Side-chain swaps in a nanobody designed against an FMN reductase-like protein

The starting design is a nanobody (VHH) modelled against an NADPH-dependent FMN reductase-like domain-containing protein from Bacillales. Every structure and binding effect described here, however plausible, is computed rather than measured.

Target: MVVNKILDADFFIIGTPVYQASITGVLKNLFDHLPIDAFKSKVVGMITIAGTSKHFLVGEMQLKPILSFFKAIVASNNVFIPSKSFNEQNQIDETDIIKRIDNLISELLFLQNKLKG

Starting nanobody: QVQLVESGGGPVEAGGSLRLSCAASGRTPAILQLAWFRQAPGKEREFLSVLNLLLDITSIADSVKGRFTMSRDPAKITVYLQMNGLKPEDTAVYYCAASPILSFRRHPREYFYADWGQGTQVTVSS

The predicted pose of the binder on its target:
């Protein structure tokens, strides 16, 4: 069962809304206070949330370099979620976006298993 | 920035129940996890439970499994901690915390949580 595998997993997913064409100041401040080995050799996925698809590269151009500094193994599936895709319960209803998130989770599980955690 | 407001704490007799609430507001699309922690006097902060908002999965610490349950309000970003069979050792300040990072480890580190509520006091009398 996928849920049981996820509960035993040792990977991360980092989400960031894009405000002012950038990752949030709160996320940057959190990174500044993390131990340098917080993500070392850990599999990490990225999710970017923005009001415009014009900012879809913020993950690749801003978040990924930070994760590389932490020596994370960053999954290639970078999920972009439009802000309008969240319902009033902060859940995603769009099938296409749910599938992309599922693909990200599958990649994270695959990478973790191959690296043998 | 996310604002977290806890409520529902107070005095309770041993064996009793309380339901804590945490309402999140502000830039909520940045939240991927909401968690409950507690801190008893003179002790370190203890993880209790976490809700993964992306997958809608909850996890409860072993020390309170069977007595505490975490849930959410489907109509808003509010999470609850239902506490049953309360004991004097459950006396603590209970905190809600939010993170933009999903950790799938069973013992999430405190430093992954960017926003914290003020806390709500729970006092269990014998």
């Amino acid at each position: 069962m996928v849920v049981n595998k996820i509960l035993d997993a040792d990977f991360f997913i980092i989400g960031t809304p894009v405000y002012q064409a950038s990752i949030t100041g709160v996320l940057k401040n959190l990174f500044d206070h993390l131990p340098i080995d917080a993500f070392k050799s850990k599999v990490v996925g990225m999710i970017t949330i923005a009001g415009t698809s014009k900012h879809f590269l913020v993950g690749e151009m801003q978040l990924k370099p930070i994760l590389s500094f932490f020596k994370a193994i960053v999954a290639s599936n970078n999920v972009f979620i439009p802000s309008k895709s969240f319902n009033e319960q902060n859940q995603i209803d769009e099938t296409d976006i749910i599938k992309r998130i599922d693909n990200l989770i599958s990649e994270l599980l695959f990478l973790q298993n191959k690296l043998k955690g | 920035q996310v604002q977290l407001v806890e409520s529902g704490g107070g005095p309770v007799e041993a064996g009793g129940s309380l339901r804590l609430s945490c309402a999140a507001s502000g830039r909520t699309p940045a939240i991927l996890q909401l968690a409950w922690f507690r801190q008893a006097p003179g002790k370190e902060r203890e993880f209790l439970s976490v809700l993964n908002l992306l997958l809608d999965i909850t996890s409860i610490a072993d020390s309170v499994k069977g007595r505490f349950t975490m849930s959410r309000d489907p109509a808003k970003i509010t999470v609850y901690l239902q506490m049953n069979g309360l004991k004097p050792e459950d006396t603590a300040v209970y905190y809600c915390a939010a993170s933009p990072i999903l950790s799938f480890r069973r013992h999430p580190r405190e430093y992954f949580y960017a926003d914290w509520g003020q806390g709500t006091q729970v006092t269990v009398s014998s």

Numbering is sequential along each chain and follows no antibody scheme. The nanobody's CDR3 lies along a target strand, with Pro100 and Leu102 making backbone hydrogen bonds to target Gly15 and Ile13. Its Ile101, Phe104, Tyr111 and Phe112 cover nearby hydrophobic surface, while Arg105 and Arg106 form salt bridges with target Asp10 and Asp8. CDR1 meets target Ile13, Pro17 and Tyr19, CDR2 reaches mainly helical residues, and the framework touches the target loop at Gln89 and Asn90. Each mutant is made from, and compared with, the best design so far, called the incumbent.

(1) L32K, in CDR1, is predicted to bind far worse. The nanobody's Leu32 rests against target Ile13, whereas with lysine no reliable pose emerges. A charge is probably costly beside this hydrophobic strand residue.

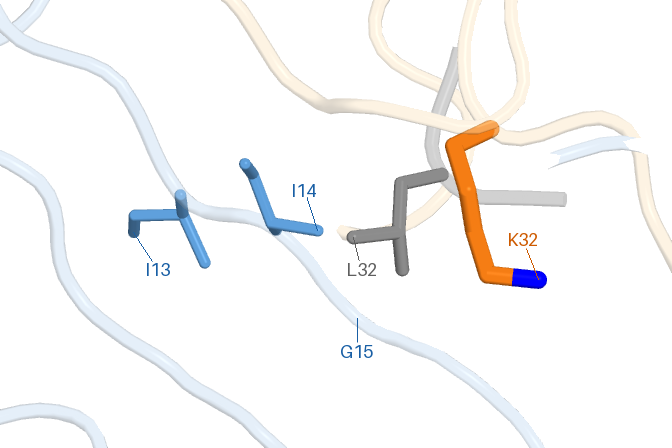
L32K beside target Ile13, Ile14 and Gly15, with the old side chain gray, the new one orange and target residues blue. These views use one predicted model apiece and draw its polar contacts as dashes; the discussion ignores those that don't recur across predictions.

(2) A30G with R105E is predicted to bind better. In CDR1, Gly30 only grazes target Pro17, which alanine contacted. In CDR3, Arg105 paired with target Asp10 but sat near the like charge of target Lys42; glutamate reverses that arrangement and also touches target Phe12. The nanobody's Ile101 gains target Leu30, and its Arg109 hydrogen-bonds to the backbone of target Ala38. Neither swap can be credited alone, and both enter the incumbent.

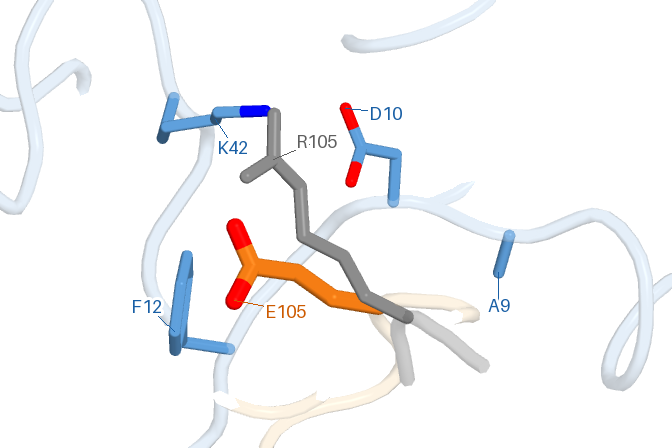
R105E with target Ala9, Asp10, Phe12 and Lys42.

(3) The CDR3 swap I101Y gives far worse predicted binding. Isoleucine nestles among target Phe12, Ile14 and Leu30. Tyrosine instead lies by target Thr16, Pro17 and Val26 and hydrogen-bonds to target Thr24. The pose shifts, breaking the backbone bond from nanobody Pro100 to target Gly15, which suggests that the ring does not fit the original site.

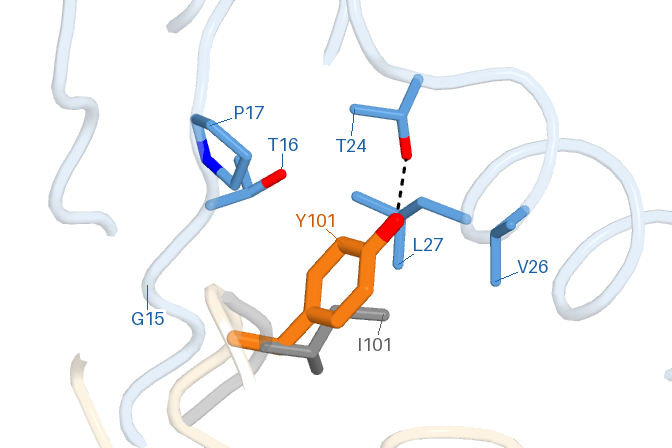
I101Y with target Gly15, Thr16, Pro17, Thr24, Val26 and Leu27, the old binder overlaid on the new pose.

(4) With R109K, in CDR3, predicted binding is essentially unchanged. Lysine loses arginine's hydrogen bond to the backbone of target Ala38 and finds no lasting partner, so that bond appears dispensable. The incumbent keeps Arg109.

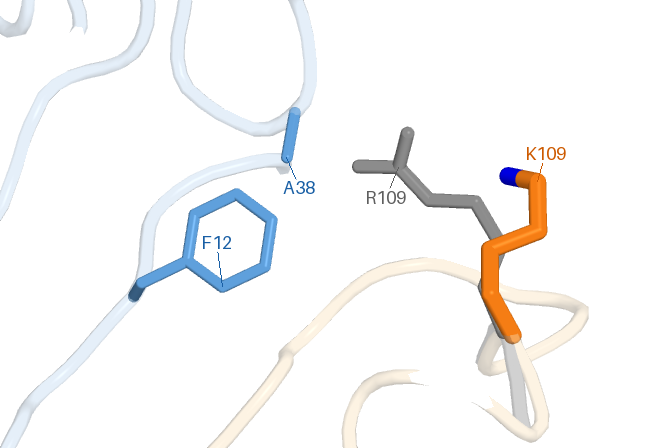
R109K near target Phe12 and Ala38.

(5) Together, L54I and F104R are predicted to bind worse. In CDR2, Ile54 gives up leucine's contacts with target Ile47 and Ile101. In CDR3, Arg104 hydrogen-bonds to the backbone of target Ile6 and Leu7 but loses the ring's packing against target Phe11 and Ile13. Lost hydrophobic contact at either position could be responsible.

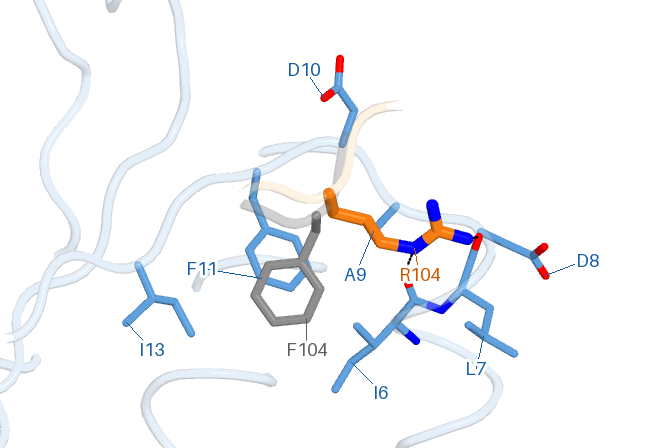
F104R among target Ile6, Leu7, Asp8, Ala9, Asp10, Phe11 and Ile13.

(6) The mutant carrying R27Q and F112I is expected to bind worse. In CDR1, Gln27 retains arginine's contact with target Tyr19. In CDR3, Phe112 spans target Phe12, Leu34, Ala38 and Phe39, while isoleucine merely brushes target Leu30. Vacating this hydrophobic patch is the likelier cause, although the swaps are not tested separately.

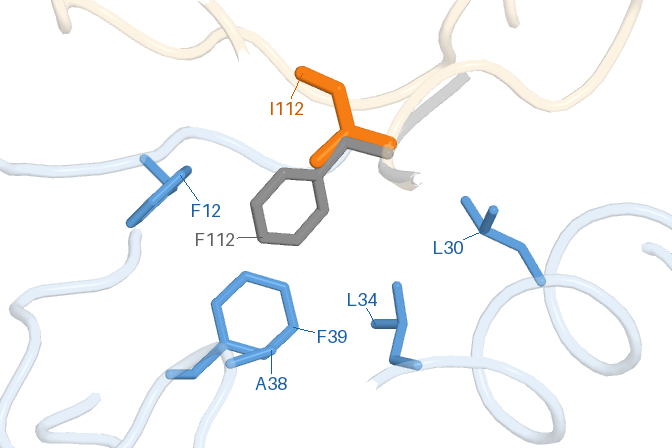
F112I with target Phe12, Leu30, Leu34, Ala38 and Phe39.

(7) E105K is predicted to bind better and joins the incumbent. Glutamate's salt bridge with target Lys42 goes, as does its unfavorable closeness to target Asp10. Lys105 lies against Asp10 and makes a backbone hydrogen bond with target Ala9, while nanobody Arg106 gains a salt bridge to Asp10 and contact with target Phe12. Since the earlier move from arginine to glutamate also accompanied a predicted gain, the seating of the loop may matter more than charge alone.

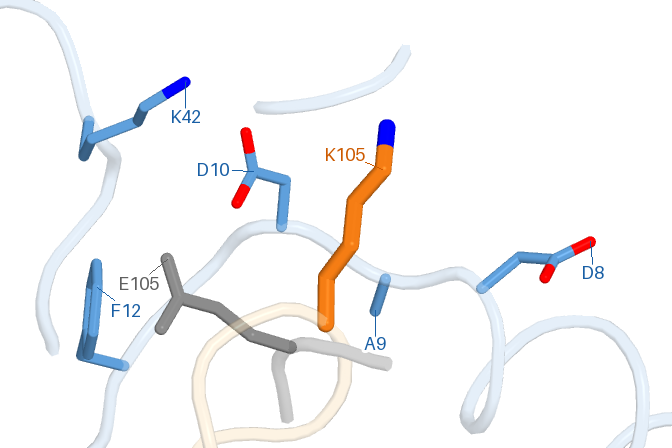
E105K with target Asp8, Ala9, Asp10, Phe12 and Lys42.

(8) Combining I101V and L102M in CDR3 makes little difference to predicted binding. Val101 keeps target Phe12 and Ile14 but no longer reaches target Leu30. Met102 preserves leucine's backbone bond and packing with target Ile13. These modest hydrophobic replacements seem tolerated, but neither is adopted.

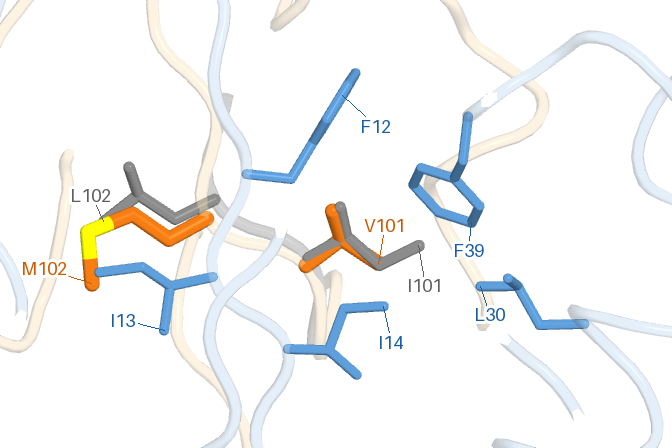
I101V and L102M with target Phe12, Ile13, Ile14, Leu30 and Phe39.

(9) I57L, in CDR2, is predicted to bind about as well as the incumbent. Isoleucine only skims target Leu7, whereas leucine settles against Val3 and Leu7 on that target helix. The added contact brings no evident benefit, and Ile57 stays.

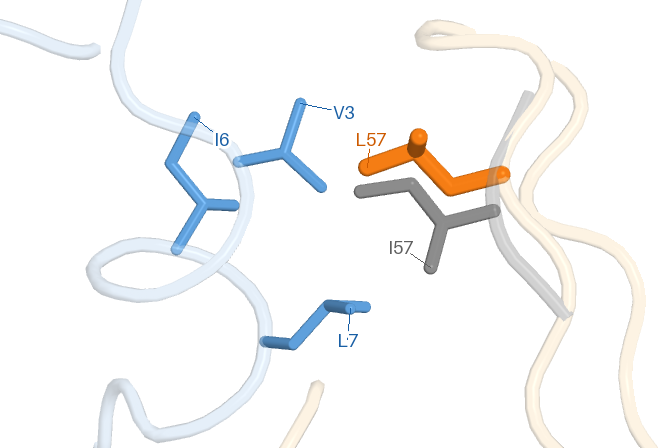
I57L beside target Val3, Ile6 and Leu7.

(10) For Y113G, in CDR3, predicted binding is far worse. Both tyrosine and glycine make only glancing contact with target Leu30. Elsewhere, however, nanobody Ile101 and Arg106 lose target Phe12, and Tyr111 loses target Pro35. The tyrosine may support the shape of CDR3, a role that flexible glycine would fill poorly.

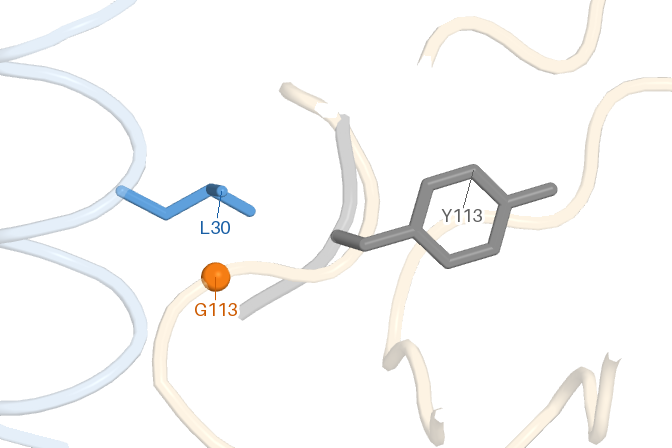
Y113G near target Leu30.

(11) R27Y, in CDR1, is predicted to bind far worse. Tyrosine keeps arginine's contact with target Tyr19, adds a hydrogen bond to it and reaches target Pro17, so the local contacts do not explain the result. Farther away, nanobody Lys105 loses its backbone bond to target Ala9 and replaces Arg106 as the salt-bridge partner of target Asp10.

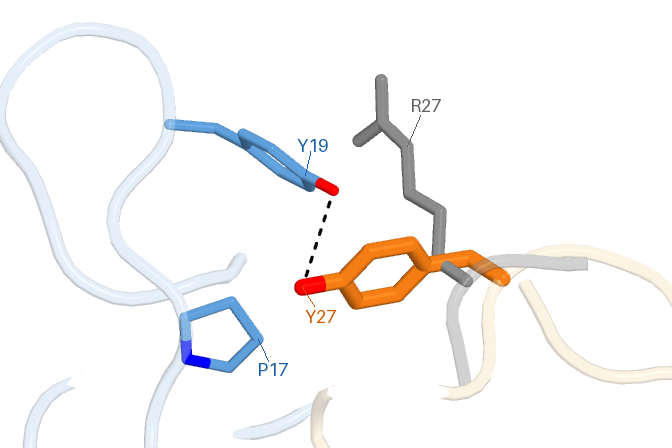
R27Y with target Pro17 and Tyr19.

(12) Pairing R27W with Y113N also yields far worse predicted binding. Trp27 leaves target Tyr19 for target Asn90, and Asn113 only skirts target Val26, Asn29 and Leu30. Nanobody Arg106 and Phe112 lose target Phe12, and Tyr111 again loses target Pro35. This echoes Y113G, but either swap could contribute.

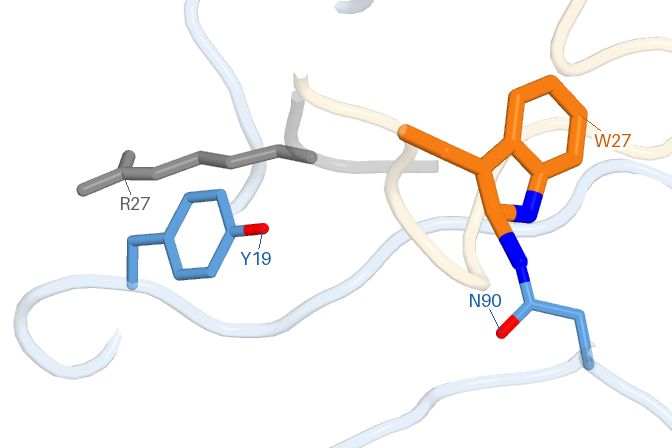
R27W with target Tyr19 and Asn90.

(13) P100A, in CDR3, is expected to bind far worse. Alanine keeps the backbone bond to target Gly15 but loses proline's contacts with Leu27 and Leu30 on a target helix. Neighboring nanobody Ile101 also loses Leu30. Proline probably supplies both a close fit and a stiff backbone.

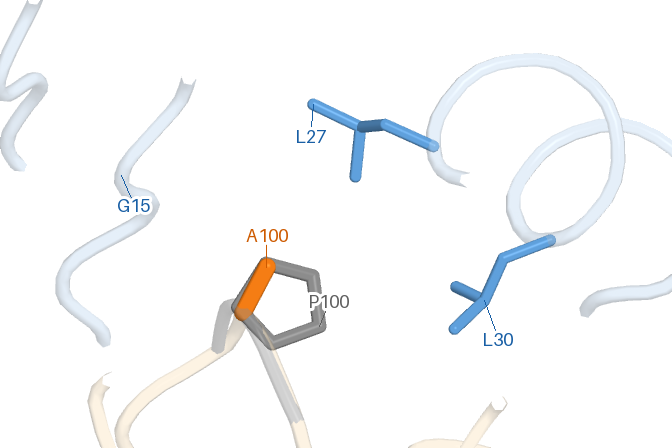
P100A with target Gly15, Leu27 and Leu30.

(14) With P100I and Y111V, the prediction is far worse binding. Ile100 retains target Gly15 and Leu27 but not Leu30, and Val111 retains target Leu34 but not Pro35. Both replacements are hydrophobic, yet each covers less of the target, suggesting that shape matters as well. Their separate effects are unknown.

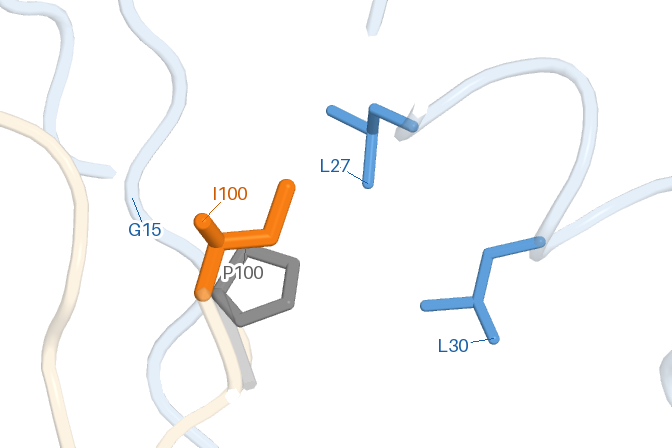
P100I with target Gly15, Leu27 and Leu30.

(15) I57P is predicted to bind far worse. Proline rests against target Leu7, but nanobody Leu54 loses target Ile47, Ile101 loses target Leu30 and Arg106 loses its salt bridge to target Asp10. Because leucine is tolerated here, proline's constrained backbone and missing amide hydrogen may be disturbing CDR2.

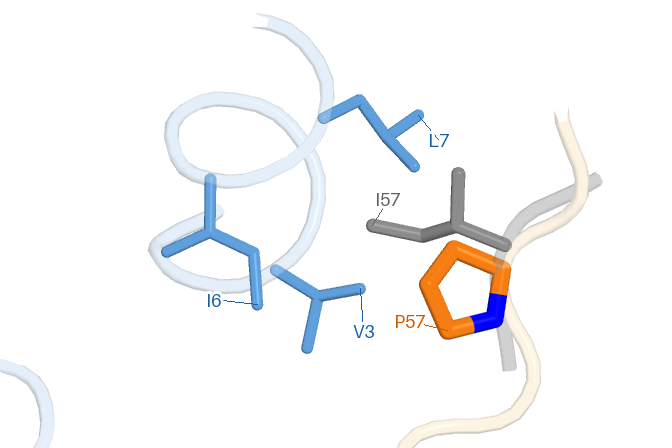
I57P beside target Val3, Ile6 and Leu7.

(16) P29L, in CDR1, is predicted to bind better and is carried forward. Proline only hovers near target Pro17, Tyr19, Ile49 and Asn90, whereas leucine fits against target Pro17, Ile49, Ser83 and Phe86. Nanobody Thr28 also gains a backbone hydrogen bond to target Asn90. The longer side chain appears to fill a largely hydrophobic recess, outweighing the contacts lost by nanobody Leu32 with target Ile14 and by Leu54 with target Ile47.

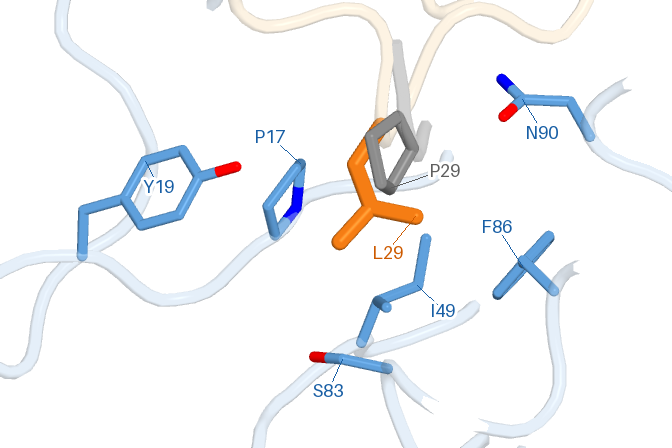
P29L among target Pro17, Tyr19, Ile49, Ser83, Phe86 and Asn90.

(17) The P100W and I101M mutant has far worse predicted binding. Trp100 keeps the backbone bond to target Gly15 but trades target Leu27 and Leu30 for Pro17 and Val26. Met101 reaches target Phe31 and Phe39 while leaving Phe12. Neither swap is isolated, though every replacement of Pro100 loses its contact with target Leu30.

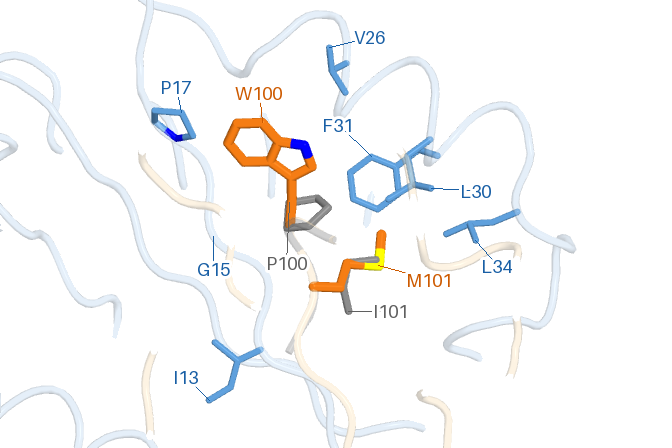
P100W and I101M with target Ile13, Gly15, Pro17, Val26, Leu30, Phe31 and Leu34.

(18) L102R is predicted to bind far worse. Arginine preserves leucine's backbone bond and packing with target Ile13, but nanobody Leu29 loses target Ser83, Phe104 loses target Leu7 and Lys105 loses its bond to target Ala9. Given that methionine seems tolerated, the likely penalty is a charge in hydrophobic surroundings.

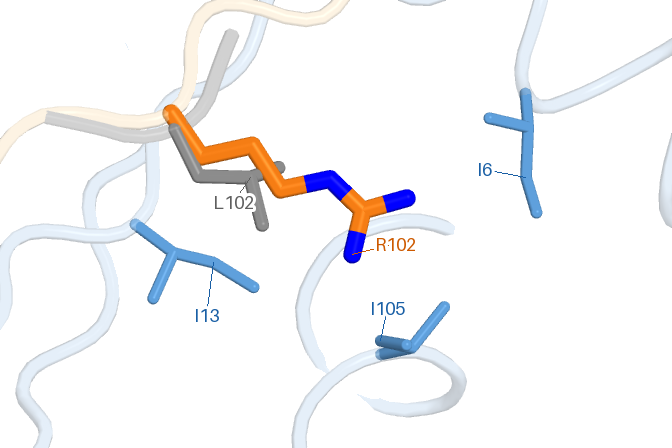
L102R with target Ile6, Ile13 and Ile105.

The best design overall is mutant 16, which differs from the start by P29L, A30G and R105K, the last reached by way of glutamate. It is predicted to bind far better than the starting design, and its interface is modelled with confidence.

Final nanobody: QVQLVESGGGPVEAGGSLRLSCAASGRTLGILQLAWFRQAPGKEREFLSVLNLLLDITSIADSVKGRFTMSRDPAKITVYLQMNGLKPEDTAVYYCAASPILSFKRHPREYFYADWGQGTQVTVSS

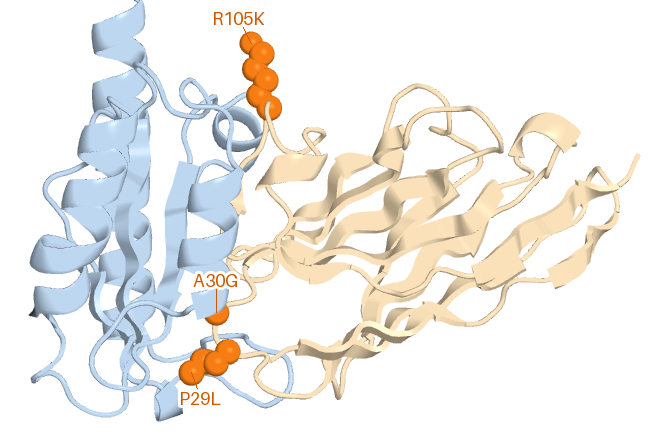
The final complex, with the target pale blue, the binder pale orange and side chains that differ from the start as orange spheres.

For this target, the predictions favor a CDR3 that pairs its backbone with the strand at target Ile13 and Gly15 and surrounds it with well-fitted hydrophobic side chains. On the nanobody, that means proline at 100, a compact aliphatic residue at 101, and leucine or methionine at 102. Phe104, Tyr111 and Phe112 are best kept, though the evidence for each comes from paired swaps. Tyr113 is favored despite its slight contact, and Lys105 beside Arg106 suits the loop around target Asp10. In CDR1, the predictions favor leucine at 29 for the recess by target Ile49 and Phe86, leucine at 32 against target Ile13, and retaining Arg27.

The predictions argue against positive charge at nanobody positions 32 and 102, bulky aromatics at 27 and 101, proline at 57, and replacing Pro100 or Tyr113. They reward added contacts only selectively, and give little reason to pursue those at 57 or 109.